A nanobody against a RelE/ParE family toxin

The target was a RelE/ParE family toxin from a Sphingomonas type II toxin-antitoxin system: MTKILIFVTSLRTTAAARADIRNIRSYSKTAFGPQLARDYLDGLAAAFDRIAAKPQVGHPEAALGDLIRSVKYRSHRIYYRVEGDGILVVRVLRHARDRPSTVGSSQ

The starting binder was a 117-residue nanobody: EVQLVESGGGLVQPGGSLTLSCAASGFTVGFAGMAWYRQAPGKKRELVAFIDRFGNIEYMDSVKGRFTISRDNAKNSVYLQMNSLRAEDTAVYYCAALLVSRSKVSWGQGTLVTVSS

In silico complex, binder last:
């Protein structure tokens, strides 16, 4: 058992995406209480898992960039970039109120 | 240290069944997305089955109804039950753990499944 095969190595988040997640947590706790907020964030983490498992599951976002895709999770949309054998989550935005004109990348 | 050890691969006749196992250490499978992938010679790796921490499951279309992914949290293990096997299912099968909180995808070494007369 001496060989490890590596196909997809990482799913990372930008500073902007981490801020989006913190804002979702804070809003959800205020609006719905801590238990529903935890449930919402756990489901978001599971959505990130699904993206890592199958990066092509997302809808192409050609207007934002050739490598940008998005997946809906409840009232939010996860924007991510496919980078070789890795995934970079660039934003997590409420899809009814926010529309990115650009998505940032720090990696 | 995260480790994934697959077992259960082998030679089986068309129409036969086989159970693959993936024993995990270094993390708790109940808190991770777990998946089986396969790669046939000369082909791209493809997702076969995925189970999230809530038990929601996805299968690739060609195995739906024939394969079943399951998780046993007490044994910290994930399984792939493969029934009605066909020659096209011949591949190396890999277990993967999607550890988003660690920004990591971990892979096993793979186990060979050969479906042949």

The structures and outcomes were computed rather than measured, so every effect on binding is a prediction. Numbering runs sequentially along each chain, without an antibody scheme.

The site combined a target helix, including Asp42 through Ala53, with the loop and strand from Phe7 to Arg12. The binder's CDR2 lay against the helix, pairing charges with target Asp49 and Arg50, while CDR3 reached both helix and strand. From the binder's framework, Arg45, Tyr94 and Trp107 gathered around target Phe7, and Tyr37 and Leu47 met target Ala53 and Lys54, respectively. The starting design served as the first lead.

L98D put a carboxylate in place of a CDR3 leucine that rested on target Asp49, Ala52 and Ala53. Predicted binding went down sharply, and the variant could not be placed reliably on the target. An acid here would probably lose its surrounding water against the alanines and be repelled by Asp49.

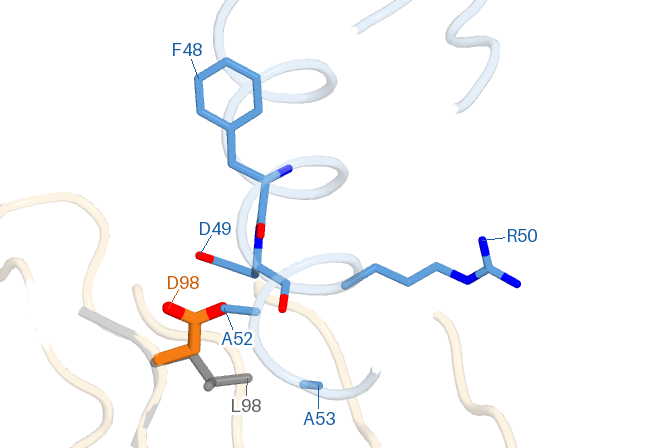
L98D overlaid on the earlier pose, with the old side chain gray, the new one orange, and target Phe48, Asp49, Arg50, Ala52 and Ala53 blue. Throughout, dashed lines are the polar contacts of just the one model drawn; the description keeps to bonds found in a majority of the models.

S103G removed the side chain of a CDR3 serine that hydrogen-bonded to the backbone of target Leu11 and touched Arg12. Against the current lead it was predicted to be stronger, and it was carried forward. Gly103 made a backbone-to-backbone hydrogen bond with target Leu11. Glycine's flexibility may have eased that pairing enough to outweigh the lost Arg12 contact.

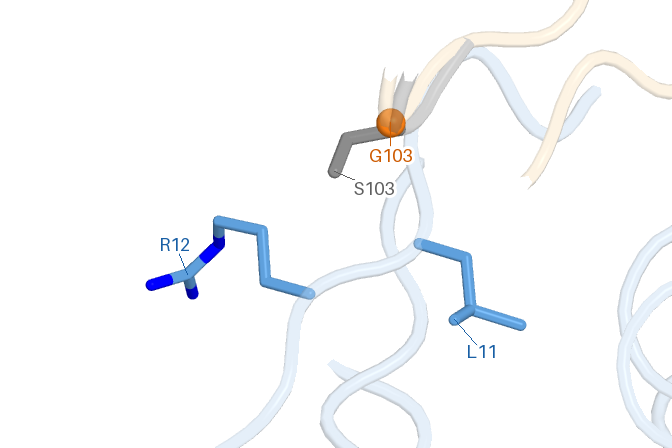
S103G beside target Leu11 and Arg12.

V105L lengthened a CDR3 valine that lay against target Val8 and Thr9 and paired with the backbone of Thr9. The variant looked like a far worse binder than the current lead in the model, with no dependable pose. Valine's compact, beta-branched shape favors an extended backbone, and leucine may have suited both that geometry and the space less well.

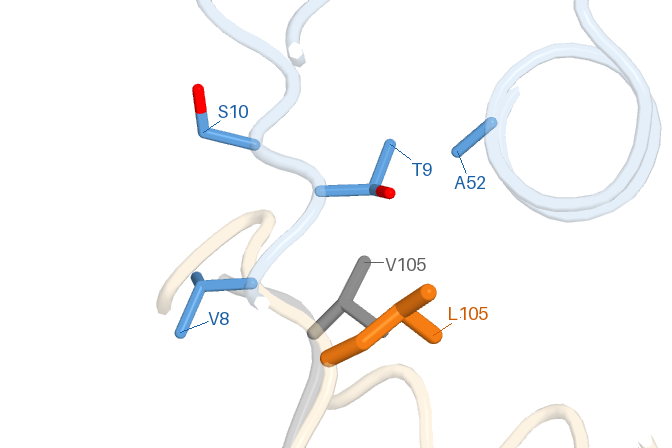
V105L with target Val8, Thr9, Ser10 and Ala52.

G103Y placed an aromatic ring where the binder's glycine paired with target Leu11. Predicted binding came out much weaker than for the current lead, and no convincing complex emerged. Tyrosine could have crowded the target strand or restricted the backbone shape needed for pairing.

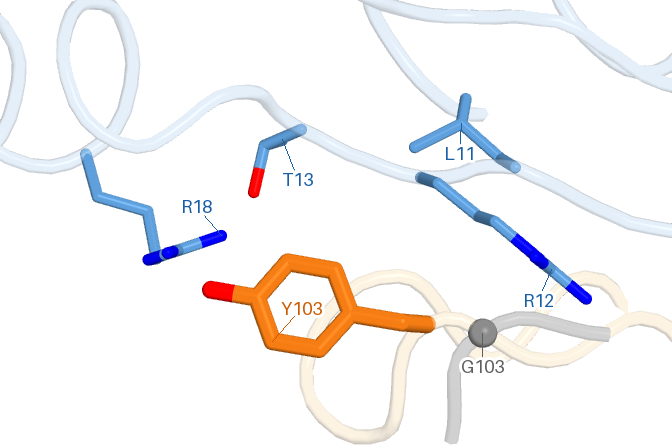
G103Y near target Leu11, Arg12, Thr13 and Arg18.

D52E extended a CDR2 aspartate that only grazed target Ala46. In this binder, the change reduced predicted binding. Glu52 formed a salt bridge with target Arg50, binder Glu58 gained one with target Lys54, and binder Lys44 reached target Ile4. However, Glu58 lost its packing against Arg50, and binder Phe54 left target Gly43. The new charge pairs may have come at the expense of a better fit.

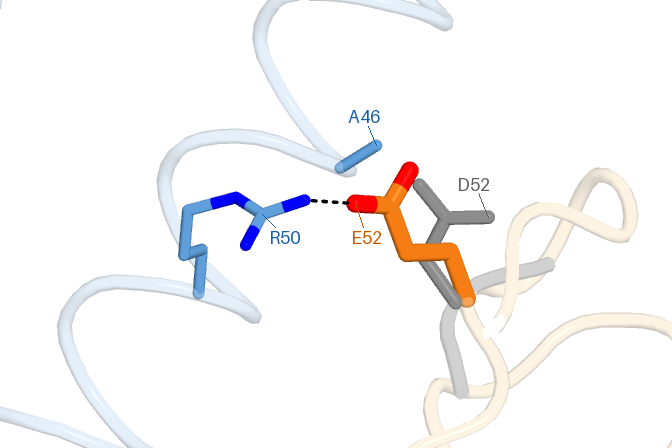
D52E beside target Ala46 and Arg50.

R53I exchanged the CDR2 arginine that formed a salt bridge with target Asp49 for a branched hydrocarbon. This binder was expected to hold the target far less tightly than the current lead. Its placement was uncertain, plausibly because Asp49 had lost its positive partner.

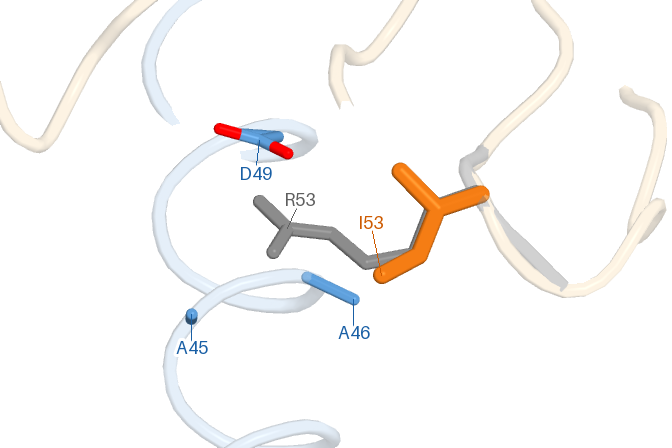
R53I overlaid on the earlier pose, with target Ala45, Ala46 and Asp49.

L98V shortened the binder leucine lying on target Asp49, Ala52 and Ala53. Predicted binding stayed about the same, and the current lead kept Leu98. Valine touched only Asp49. Taken with the aspartate variant, this suggested that nonpolar character mattered more here than reaching both alanines.

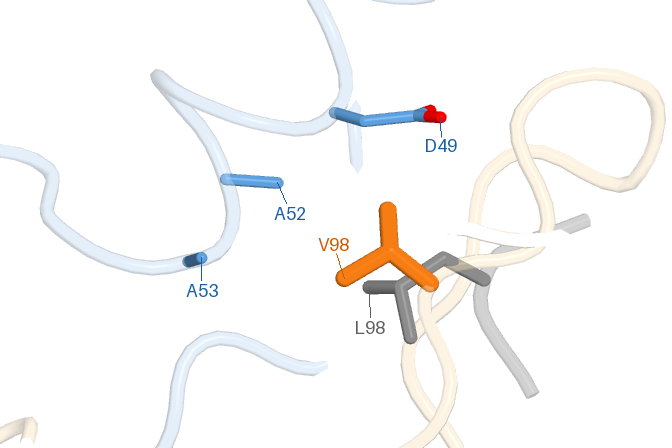
L98V with target Asp49, Ala52 and Ala53.

F50G removed a CDR2 ring that spanned target Asp49, Arg50 and Ala53. Compared with the current lead, it was predicted to be far weaker, and no reliable binding arrangement was found. Glycine presumably left a broad patch of the helix uncovered and may also have loosened the binder's own strand.

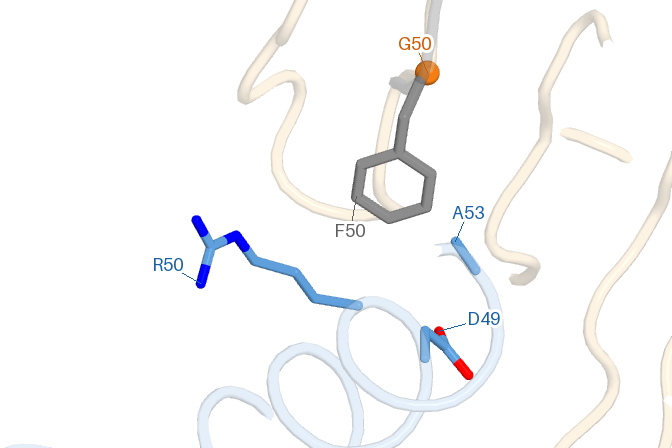
F50G overlaid on the earlier pose, with target Asp49, Arg50 and Ala53.

G33E added an acidic side chain to a CDR1 glycine whose backbone hydrogen-bonded to target Asp49. The modelled variant looked like a much poorer binder than the current lead and had no well-defined pose. Crowding and repulsion from Asp49 were both plausible causes.

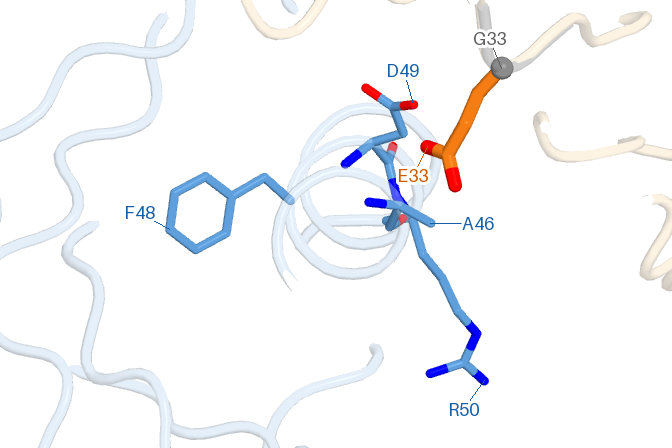
G33E overlaid on the earlier pose, with target Ala46, Phe48, Asp49 and Arg50.

V105Q put a longer, polar side chain where the binder's valine met target Val8 and Thr9. Computed binding came out weaker than for the current lead, and the pose shifted. Gln105 touched target Val8 and Asp85 and hydrogen-bonded to the Val8 backbone, but the pairing with Thr9 disappeared. Binder Tyr37, Arg45 and Phe54 also lost packing against target Ala53, Phe7 and Gly43, respectively. Valine seemed to help align the wider interface.

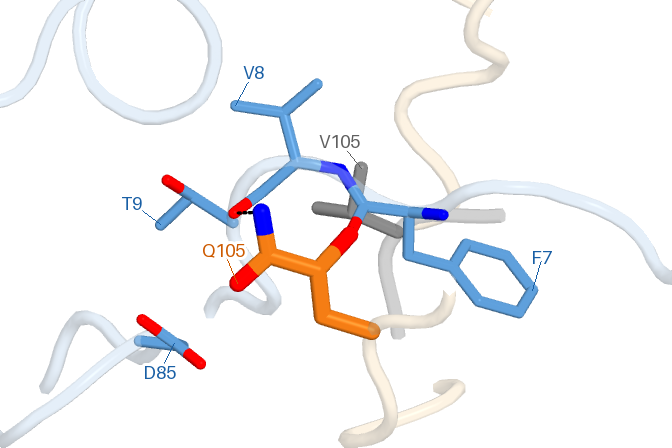
V105Q with the old binder overlaid on the new pose, near target Phe7, Val8, Thr9 and Asp85.

A32N introduced an amide at a CDR1 alanine in only marginal contact with target Asp49. The change greatly boosted predicted binding, and this variant became the current lead, retaining S103G. Asn32 itself still hardly reached Asp49, but binder Arg53 now lay against target Ala45. Asparagine may have helped organize the neighboring loops, although the contacts did not explain so large a gain.

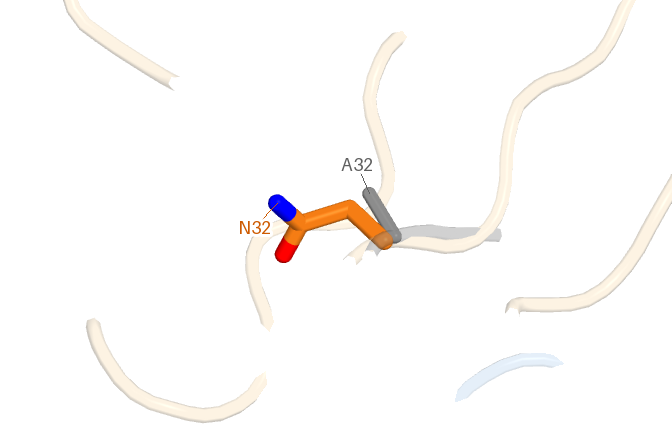
A32N, with no target residue close enough to be drawn.

V105L was tried again, now alongside Asn32, replacing the valine that still met target Val8 and Thr9. This binder was expected to bind far less tightly than the current lead. Once more it had no trustworthy pose, suggesting a local problem that the CDR1 change could not offset.

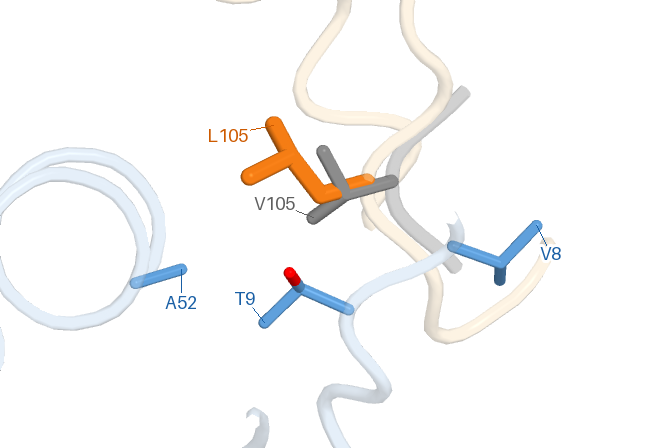
V105L with target Val8, Thr9 and Ala52.

G103L put an aliphatic side chain on the binder glycine bonded to the backbone of target Leu11. Predicted binding fell steeply, and the complex could not be modelled with confidence. The difficulty with tyrosine was therefore probably not peculiar to its ring.

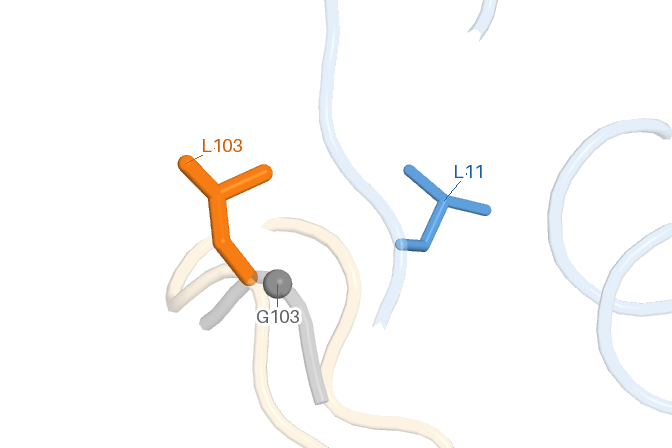
G103L beside target Leu11.

G103A added just a methyl group to the same glycine opposite target Leu11. Against the current lead, the prediction was far weaker, again without a settled pose. Since serine had supported a complex at the start, size alone seemed an unlikely explanation. Backbone preference or polarity might also have mattered.

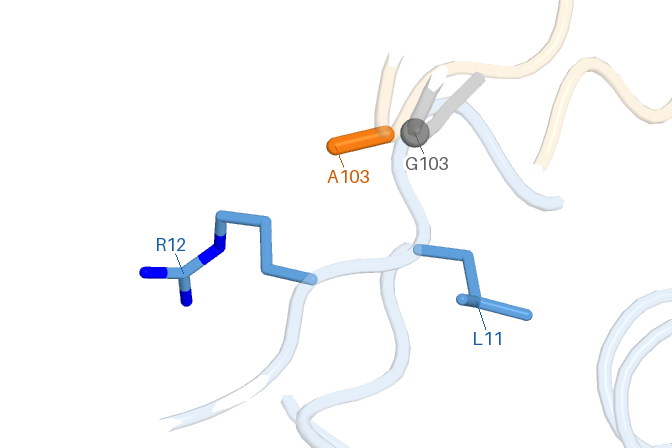
G103A beside target Leu11 and Arg12.

G103N replaced that glycine, the backbone partner of target Leu11, with a small polar amide. In the model it looked like a worse binder than the current lead. Asn103 touched target Arg12 but lost the Leu11 hydrogen bond. Asparagine's polarity, or its tolerance of backbone angles usually taken by glycine, could explain why the penalty was milder than for alanine, leucine or tyrosine.

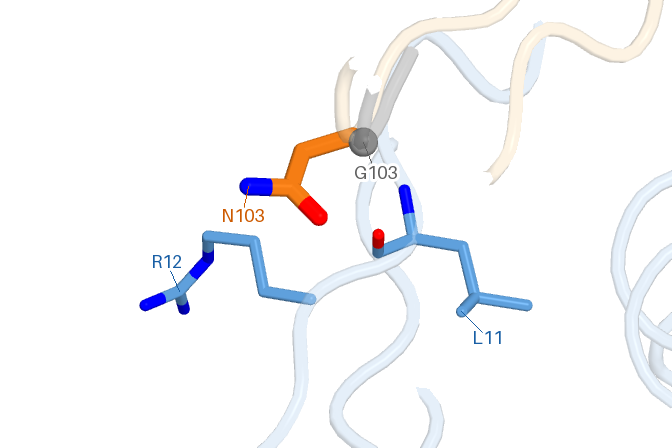
G103N beside target Leu11 and Arg12.

F54L substituted a smaller hydrophobic side chain for the CDR2 ring lying across target Asp42, Gly43 and Ala46. Predicted binding came out stronger than for the current lead, and the change was kept. Leu54 still touched Asp42 and Ala46. Binder Asp52 now settled against target Ala46, and binder Arg53 gained a backbone hydrogen bond to target Asp49, while binder Leu98 and Val100 lost contact with that aspartate. Leucine may have let CDR2 sit more snugly on the helix.

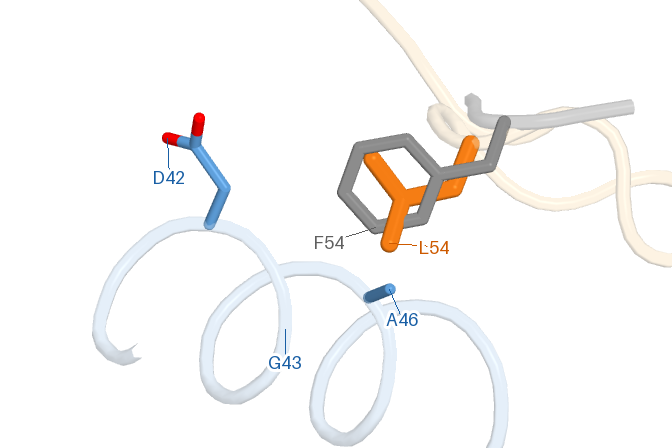
F54L with target Asp42, Gly43 and Ala46.

R53M removed the charge from a binder arginine that now touched target Ala45, Ala46 and Asp49, holding the last by a salt bridge and a backbone hydrogen bond. The change greatly reduced predicted binding. Met53 kept the backbone bond and lay against target Asp42, Ala45 and Ala46, and binder Leu98 regained target Asp49. That packing apparently could not replace the salt bridge.

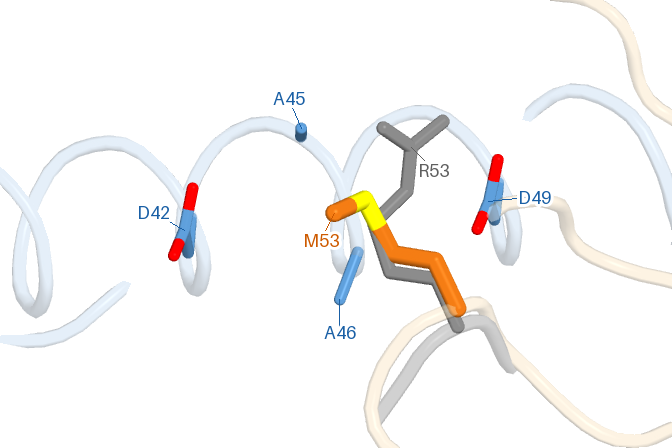
R53M with target Asp42, Ala45, Ala46 and Asp49.

R53K kept a positive charge where the binder's arginine lay across target Ala45 and Ala46 and paired with Asp49. This binder was expected to bind less tightly than the current lead. Lys53 retained the alanine contacts and backbone bond, and binder Leu98 again touched Asp49, but the salt bridge was absent. The smaller penalty than for methionine or isoleucine suggested that charge helped, while arginine's reach and guanidinium geometry completed the pairing.

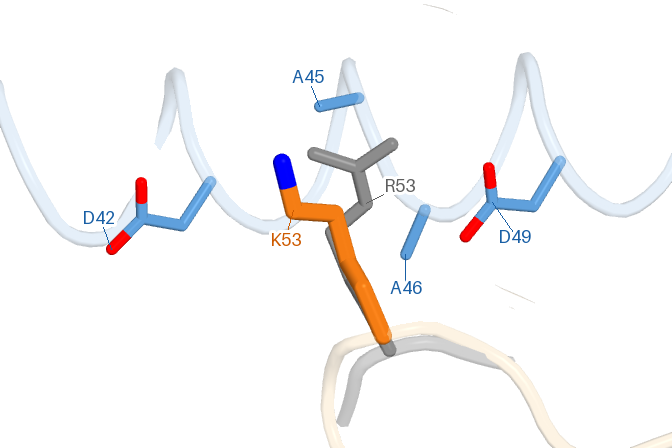
R53K with target Asp42, Ala45, Ala46 and Asp49.

L54I moved the branch point of the binder leucine touching target Asp42 and Ala46. Predicted binding was essentially unchanged, so the current lead kept Leu54. Isoleucine made the same contacts, and binder Leu98 regained target Asp49. Either aliphatic shape appeared to suit this patch.

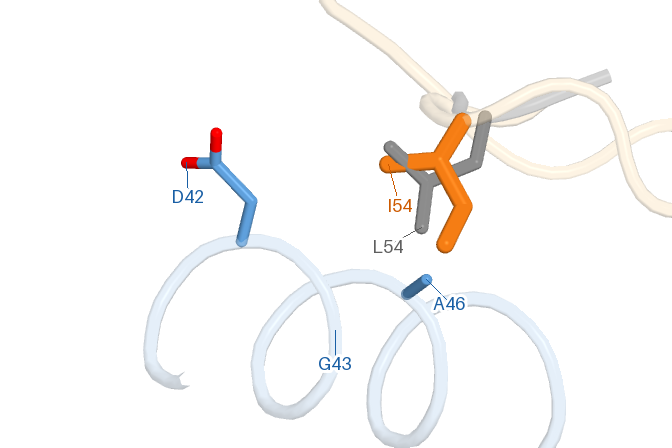
L54I with target Asp42, Gly43 and Ala46.

The best design overall carried A32N, F54L and S103G. It had a confidently modelled interface and was predicted to bind far better than the start. Its sequence was: EVQLVESGGGLVQPGGSLTLSCAASGFTVGFNGMAWYRQAPGKKRELVAFIDRLGNIEYMDSVKGRFTISRDNAKNSVYLQMNSLRAEDTAVYYCAALLVSRGKVSWGQGTLVTVSS

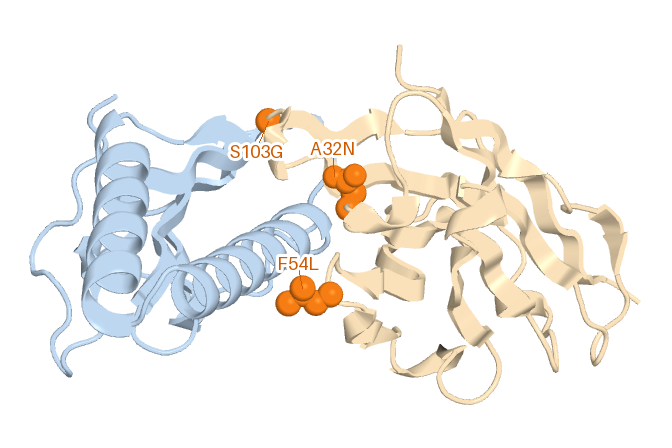
The final complex, with the target pale blue, the binder pale orange, and side chains that differ from the start shown as orange spheres.

Taken together, the predictions favored a binder that covered the target helix while pairing its CDR3 backbone with target Thr9 and Leu11. That pairing was best served by valine at binder position 105 and glycine at 103, and every alternative tried was poorer. The framework residues around target Phe7 and the pairing of binder Glu58 with target Arg50 and Lys54 also belonged to the final interface, but were never varied directly.

Along the helix, the predictions favored arginine at binder position 53 to pair with target Asp49, the broad ring of binder Phe50, leucine or isoleucine at 54, and a nonpolar leucine or valine at 98. Asparagine was strongly preferred to alanine at binder position 32, probably for an indirect reason. They argued against placing acids at binder positions 33 and 98 near target Asp49, lengthening binder Asp52 to glutamate, or trading the Arg53 salt bridge for hydrophobic contact.